Side-chain changes in a minibinder against YN1551_1488

The binder covers one face of a helix and the adjoining loops on the UPF0148 protein YN1551_1488 from Saccharolobus islandicus. This surface offers nonpolar side chains and exposed backbone, with charged residues around them. All structures and outcomes here are computed predictions, untested by experiment.

Target sequence: MTNESEVGVKKAAELLRQGATMLEEACPICKMPLFKLKNGDVVCPVHGKVYIVKSDDEEKIVKRNLQLDEIESILIDGLYLSAKKMKEDPLDSERIIQIIRYLDALERLRKIKINSSE

Starting binder, 92 residues: SNILGKSKREQKRILKKLIRIINEIKKNPEKYEDVLLLSFRVFHAMMNVMDDDSDKNKRLLMRAIRTLLRNVKLDSKPMRELSRLLKVMLHD

Predicted complex (target, then binder):
């Protein structure tokens, strides 16, 4: 999204003003450049602190977990919108079914995230 | 050839040069703010092409490079070096 990309670019410039060093690595989610802070932390200007991994396997696990978190956020947004529309018409039984489906999807996603953290 | 026709090794070498220039000019960020912002867009577009070399991502990269080049003034050594790098990225 254009606003999100512009926010990331502005935050990247601010990190440079604070003395951060631009790295050749990119955020695994948004592909913005990563920055090393003076305290040694590595951050994405959009997504915050990221962990630099030493192997391809660790990188795949970190990327997968970040993608699962993003999917969860999308589902929560959909649930929120469904609940707002139900407020407008509380007797809409199709809306109640939609909310139940979102809650079921979130529960299933939580089970996937717990298993993948092992 | 332009940046899209270069090997991945050469693309990474060019990216490293861009990052070095960015880290050099960050010492005066107020003077180079527009160049820094546009350079982040070029970096982002390069990464997107390396991840997915679709025609859309390729067009976005070339547009980002041309936009940055139009905003480079040849008033300092790092800016002259950046201009040469961007021209290599655009031309055969």
């Amino acid at each position: 999204m254009t606003n999100e990309s512009e926010v990331g670019v502005k935050k990247a410039a601010e990190l440079l003003r604070q003395g951060a060093t631009m790295l050749e690595e990119a955020c695994p989610i948004c592909k913005m450049p990563l920055f090393k802070l003076k305290n040694g932390d590595v951050v994405c200007p959009v997504h915050g602190k990221v962990y630099i991994v030493k192997s391809d396997d660790e990188e795949k696990i970190v990327k997968r977990n970040l993608q699962l978190d993003e999917i969860e956020s999308i589902l929560i947004d959909g649930l929120y919108l469904s609940a707002k529309k139900m407020k407008e018409d509380p007797l809409d039984s199709e809306r109640i079914i939609q909310i139940i489906r979102y809650l079921d999807a979130l529960e299933r996603l939580r089970k996937i995230k717990i298993n993948s953290s092992e | 050839s332009n940046i899209l026709g270069k090997s991945k090794r050469e693309q990474k070498r060019i990216l490293k040069k861009l990052i070095r220039i960015i880290n050099e000019i960050k010492k005066n960020p107020e003077k180079y703010e527009d160049v820094l912002l546009l350079s982040f867009r070029v970096f982002h577009a390069m990464m997107n092409v390396m991840d997915d070399d679709s025609d859309k991502n390729k067009r976005l990269l070339m547009r980002a490079i041309r936009t940055l080049l139009r905003n480079v003034k040849l008033d300092s050594k790092p800016m002259r070096e950046l201009s040469r790098l961007l021209k290599v990225m655009l031309h055969d």

The target helix presents V9, A12, A13, L16 and R17, while the loops contribute A20 through A26 and C30 through P33. Binder helix 1 lies along target M22 and E24, and binder helix 2 spans both the helix and the loops. Each variant is made from, and compared with, the best design so far, called the working design.

The first variant combines I19V and E30D. Binder I19, in helix 1, rests on target M22 and E24, while E30, in helix 2, has no steady partner. The pair ranks far higher and becomes the working design. V19 keeps both contacts and adds target L23, and D30 forms a salt bridge with target R17. A better fit against the loop, the new charge pair, or both could account for the gain.

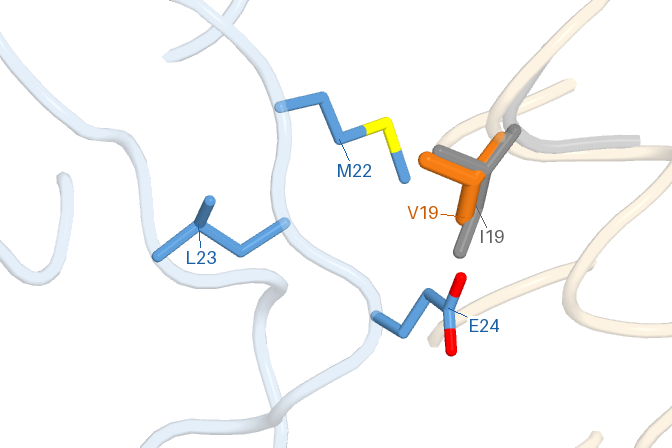
I19V beside target M22, L23 and E24, with the old side chain in gray, the new one in orange and target residues in blue. These views use one predicted model apiece and draw its polar contacts as dashes; the text goes by what most predictions agree on, which may be fewer bonds.

D51W replaces a helix 2 aspartate that lies against target K31. The ranking is about the same, so D51 stays. Tryptophan also lies against K31, and its large ring apparently finds nothing more to cover.

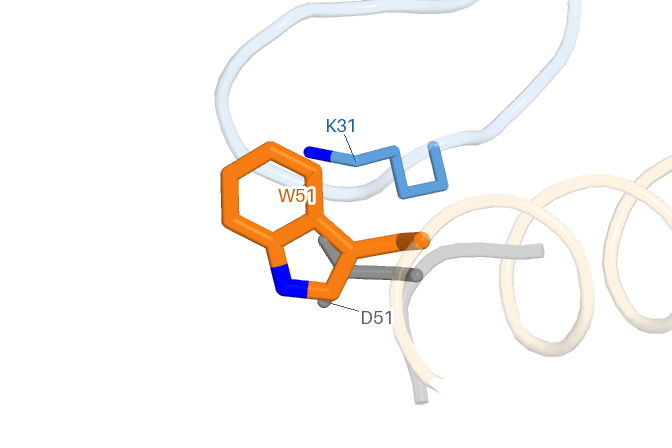
D51W next to target K31.

K26A shortens a helix 1 lysine that touches target L16 and hydrogen bonds to target T21 and the A20 backbone. This variant ranks slightly higher and is carried forward. Alanine retains only the L16 contact. The lost bonds may be worth little, since they compete with water and require a flexible side chain to hold still, while alanine suits a helix well.

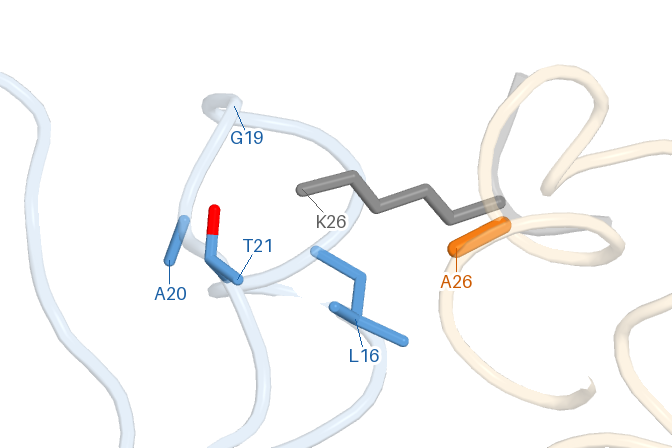
K26A with target L16, G19, A20 and T21.

F40L and R41N alter neighbors in helix 2. Binder F40 sits among target V9, A12, A13, L16, M22 and F35, and R41 touches target V9 and hydrogen bonds to S5. The variant ranks far lower and is dropped. The binder can no longer be placed reliably, so its new contacts are unknown. Reshaping the nonpolar contact, losing the arginine or introducing asparagine, a poor helix former, could each contribute.

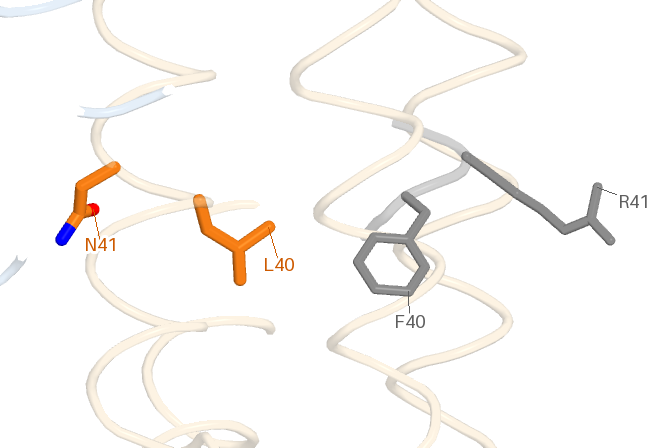
F40L and R41N, with the previous binder overlaid on the new pose and no target residue near enough to draw.

Next come N23T and D30Y. Binder N23 contacts target M22 and hydrogen bonds to its backbone, while D30 pairs with target R17. Together the changes rank far lower, and neither is kept. The prediction settles on no trustworthy arrangement of the two chains. Threonine may be too short for the backbone bond, and tyrosine cannot form a salt bridge, but the two effects cannot be separated.

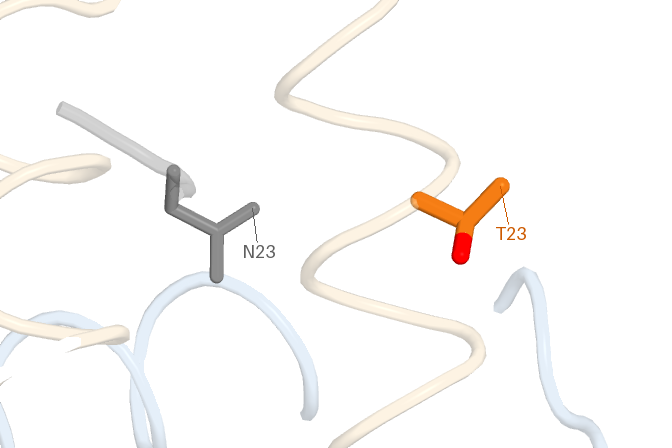
N23T, with the previous binder superimposed on the new pose and no target residue within drawing distance.

V19H puts a polar ring in place of the valine that meets target M22, L23 and E24. It ranks far lower, so valine remains. H19 touches the same residues and even adds a hydrogen bond to the M22 backbone. Elsewhere, salt bridges appear, but binder N23, F40 and R41 lose their packing against target M22, A13 and V9, respectively. The larger side chain probably shifts how the whole binder sits.

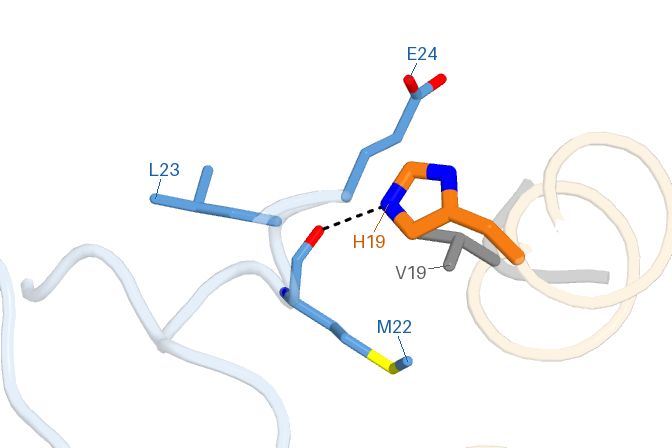
V19H against target M22, L23 and E24.

I22V removes a methyl group from a helix 1 residue that leans on target M22. The result ranks slightly higher, and the change joins the working design. Binder V22 touches the same methionine, so the contacts do not explain the small gain.

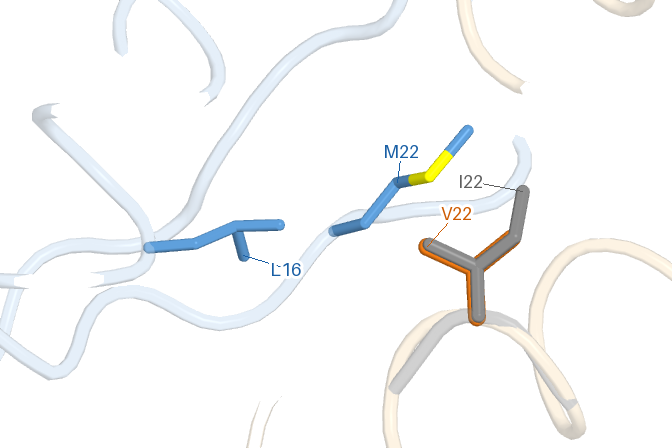
I22V near target L16 and M22.

The following variant pairs F40V with L60E. Binder F40 reaches from the target helix across to M22 and F35, whereas L60, in helix 3, makes no lasting target contact. Ranking slightly higher, this becomes the working design. V40 covers a smaller patch, target V9, A12 and P33, and E60 only grazes target M1. Binder V22 gains target L16, R41 gains target M1, and D51 forms a salt bridge with target K31. Binder D30 loses its bridge to R17, and R41 its bond to S5. Neither change can be credited alone, but the aromatic ring is evidently dispensable here, which suggests that its loss is not the whole explanation for F40L with R41N.

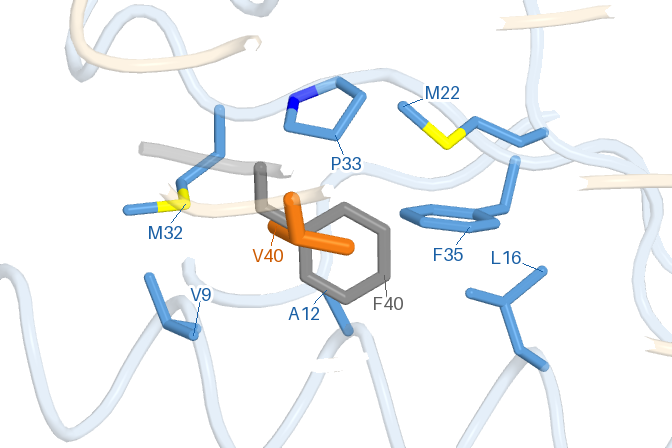
F40V among target V9, A12, L16, M22, M32, P33 and F35.

V19W and M47Y introduce aromatic rings at binder V19, which meets target M22 through E24, and binder M47, which touches target A26. The combination ranks lower and is set aside. W19 hydrogen bonds to the target M22 backbone but loses L23. Y47 bonds to the target E24 backbone and contacts A26, K31 and P33. Binder V22 leaves target L16 and, as with V19H, N23 loses its packing on M22. Crowding at position 19 is plausible, though the tyrosine may share the blame.

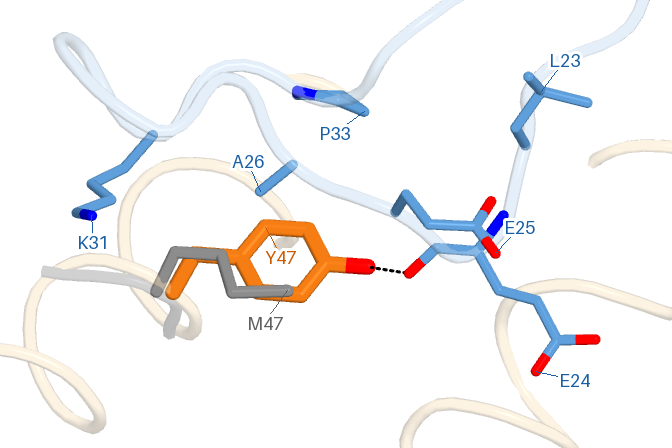
M47Y with target L23, E24, E25, A26, K31 and P33.

H44S shrinks a helix 2 histidine that hydrogen bonds to the backbone of target C30 and lies against K31 and M32. The serine variant ranks lower, and histidine is retained. S44 bonds to the target K31 backbone instead, without the ring's packing. Although binder V40 and F43 pick up target M32, this loop seems to favor a residue that both bonds to it and covers it.

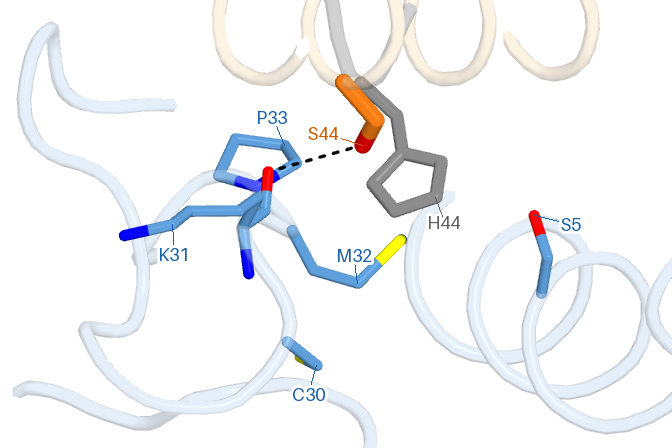
H44S with target S5, C30, K31, M32 and P33.

R63T changes a helix 3 arginine that only brushes target M1. The ranking hardly moves, and the working design stands. T63 has no steady target contact. Binder D30 regains its salt bridge to target R17, while D51 loses its bridge to target K31 and R41 leaves M1. Position 63 is probably too peripheral to matter much.

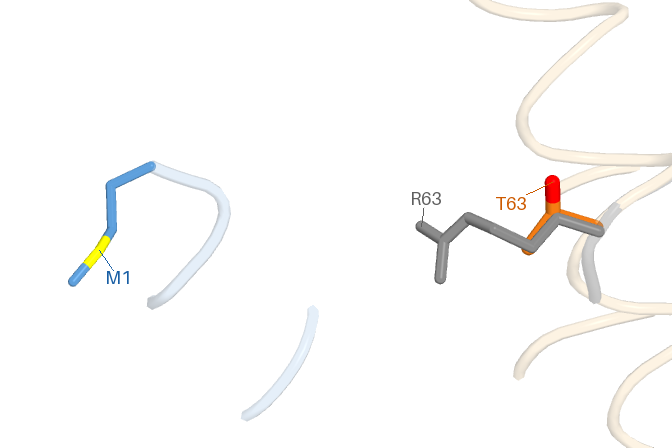
R63T near target M1.

R63M puts a long nonpolar side chain in place of that same arginine beside target M1. It ranks about level with the working design and is not adopted. Methionine makes no lasting contact either, and the surrounding contacts shift just as with threonine, which supports a minor role for this position.

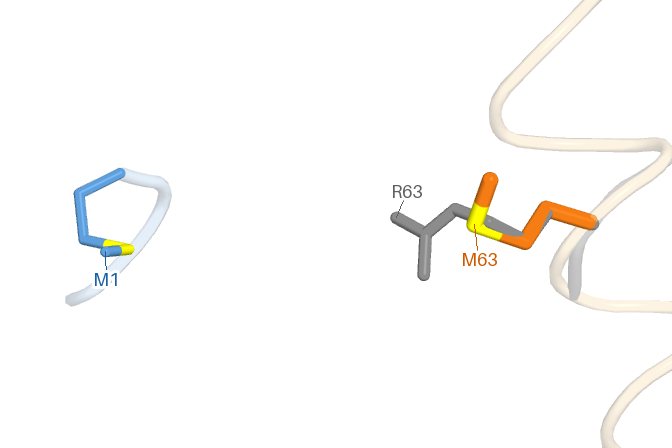
R63M near target M1.

V19E and V22L both fall in helix 1, where V19 touches target M22, L23 and E24, and V22 touches target L16 and M22. This variant ranks far lower, so both valines stay. E19 hydrogen bonds to the backbone of target E24 but brings its negative charge close to that residue's own. Binder L22 keeps target M22 and loses L16, which binder L36 also leaves. Charge repulsion and disturbed packing are both likely costs, in unknown proportion.

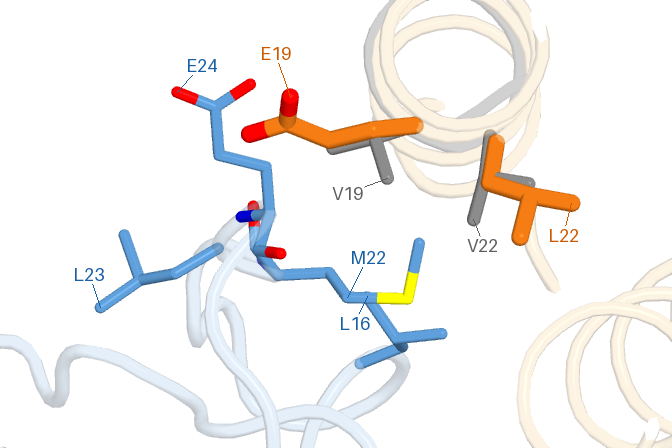
V19E and V22L facing target L16, M22, L23 and E24.

L37F and F43H come together in helix 2. Binder L37 touches target V9, and F43 rests on target M22, E24, A26 and P33. The rank is essentially unchanged, and neither is carried forward. F37 extends its reach to target K10 and A13. H43 still contacts M22 and P33 and hydrogen bonds to the target backbone at L23 and E24. Binder V22 and A26 both lose target L16, so gains and losses may cancel.

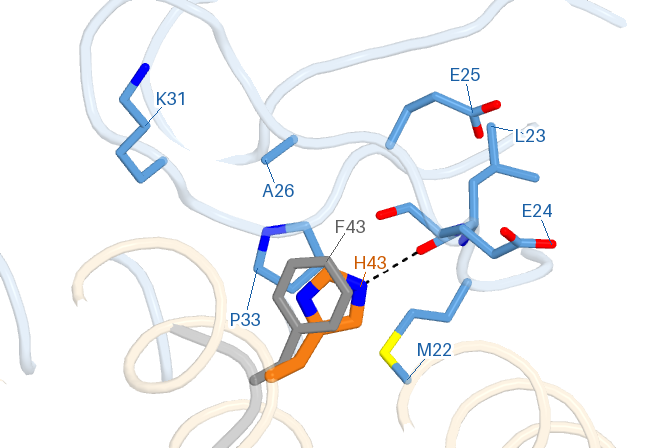
F43H beside target M22 through A26, K31 and P33.

D30E and E60I alter two binder residues that now make only glancing contact, with target R17 and M1 respectively. The variant ranks about the same, leaving the working design as it is. E30 has no steady partner, I60 still just skims M1, and binder D51 loses its salt bridge to target K31. Tolerance of glutamate at position 30 hints that I19V matters more in the first variant, although neither comparison isolates it.

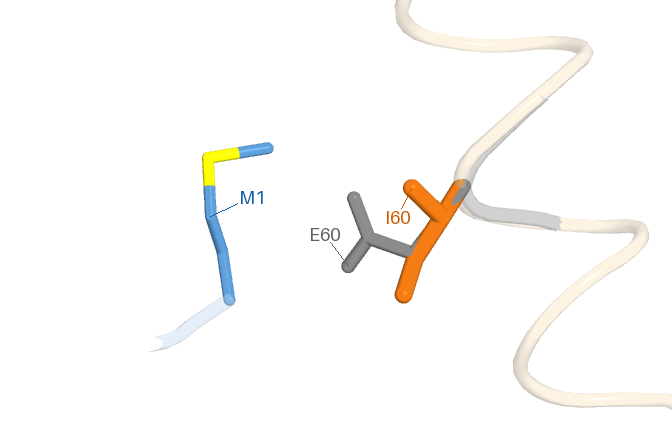
E60I near target M1.

The best design overall carries I19V, I22V, K26A, E30D, F40V and L60E. It ranks far higher than the start, and its interface is predicted with confidence.

Final binder: SNILGKSKREQKRILKKLVRIVNEIAKNPDKYEDVLLLSVRVFHAMMNVMDDDSDKNKRELMRAIRTLLRNVKLDSKPMRELSRLLKVMLHD

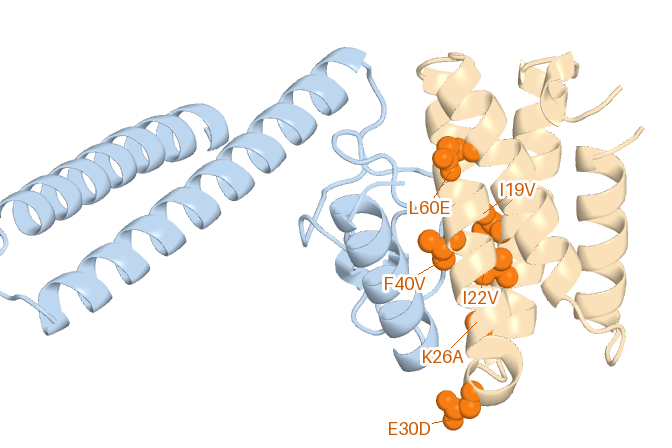
The final complex, with the target in pale blue, the binder in pale orange and side chains that differ from the start as orange spheres.

Against this target, the predictions favor small nonpolar side chains on binder helix 1: valine at 19 against target M22 through E24 and, more mildly, valine at 22 and alanine at 26 beside target L16. They also favor H44, which both covers a target loop and bonds to its backbone. Binder N23 makes a similar backbone bond and R41 pairs with target E6 in the final model. Both look worth keeping, though neither is tested alone. Binder L36, L37, V40, F43 and M47 supply nonpolar cover, with valine or phenylalanine workable at 40 and histidine tolerated at 43 alongside L37F.

The changes tried at binder positions 51, 60 and 63 appear to offer little. The clearest thing to avoid is a bulky or acidic side chain at binder position 19, since every such variant ranks lower despite adding a hydrogen bond to the target backbone.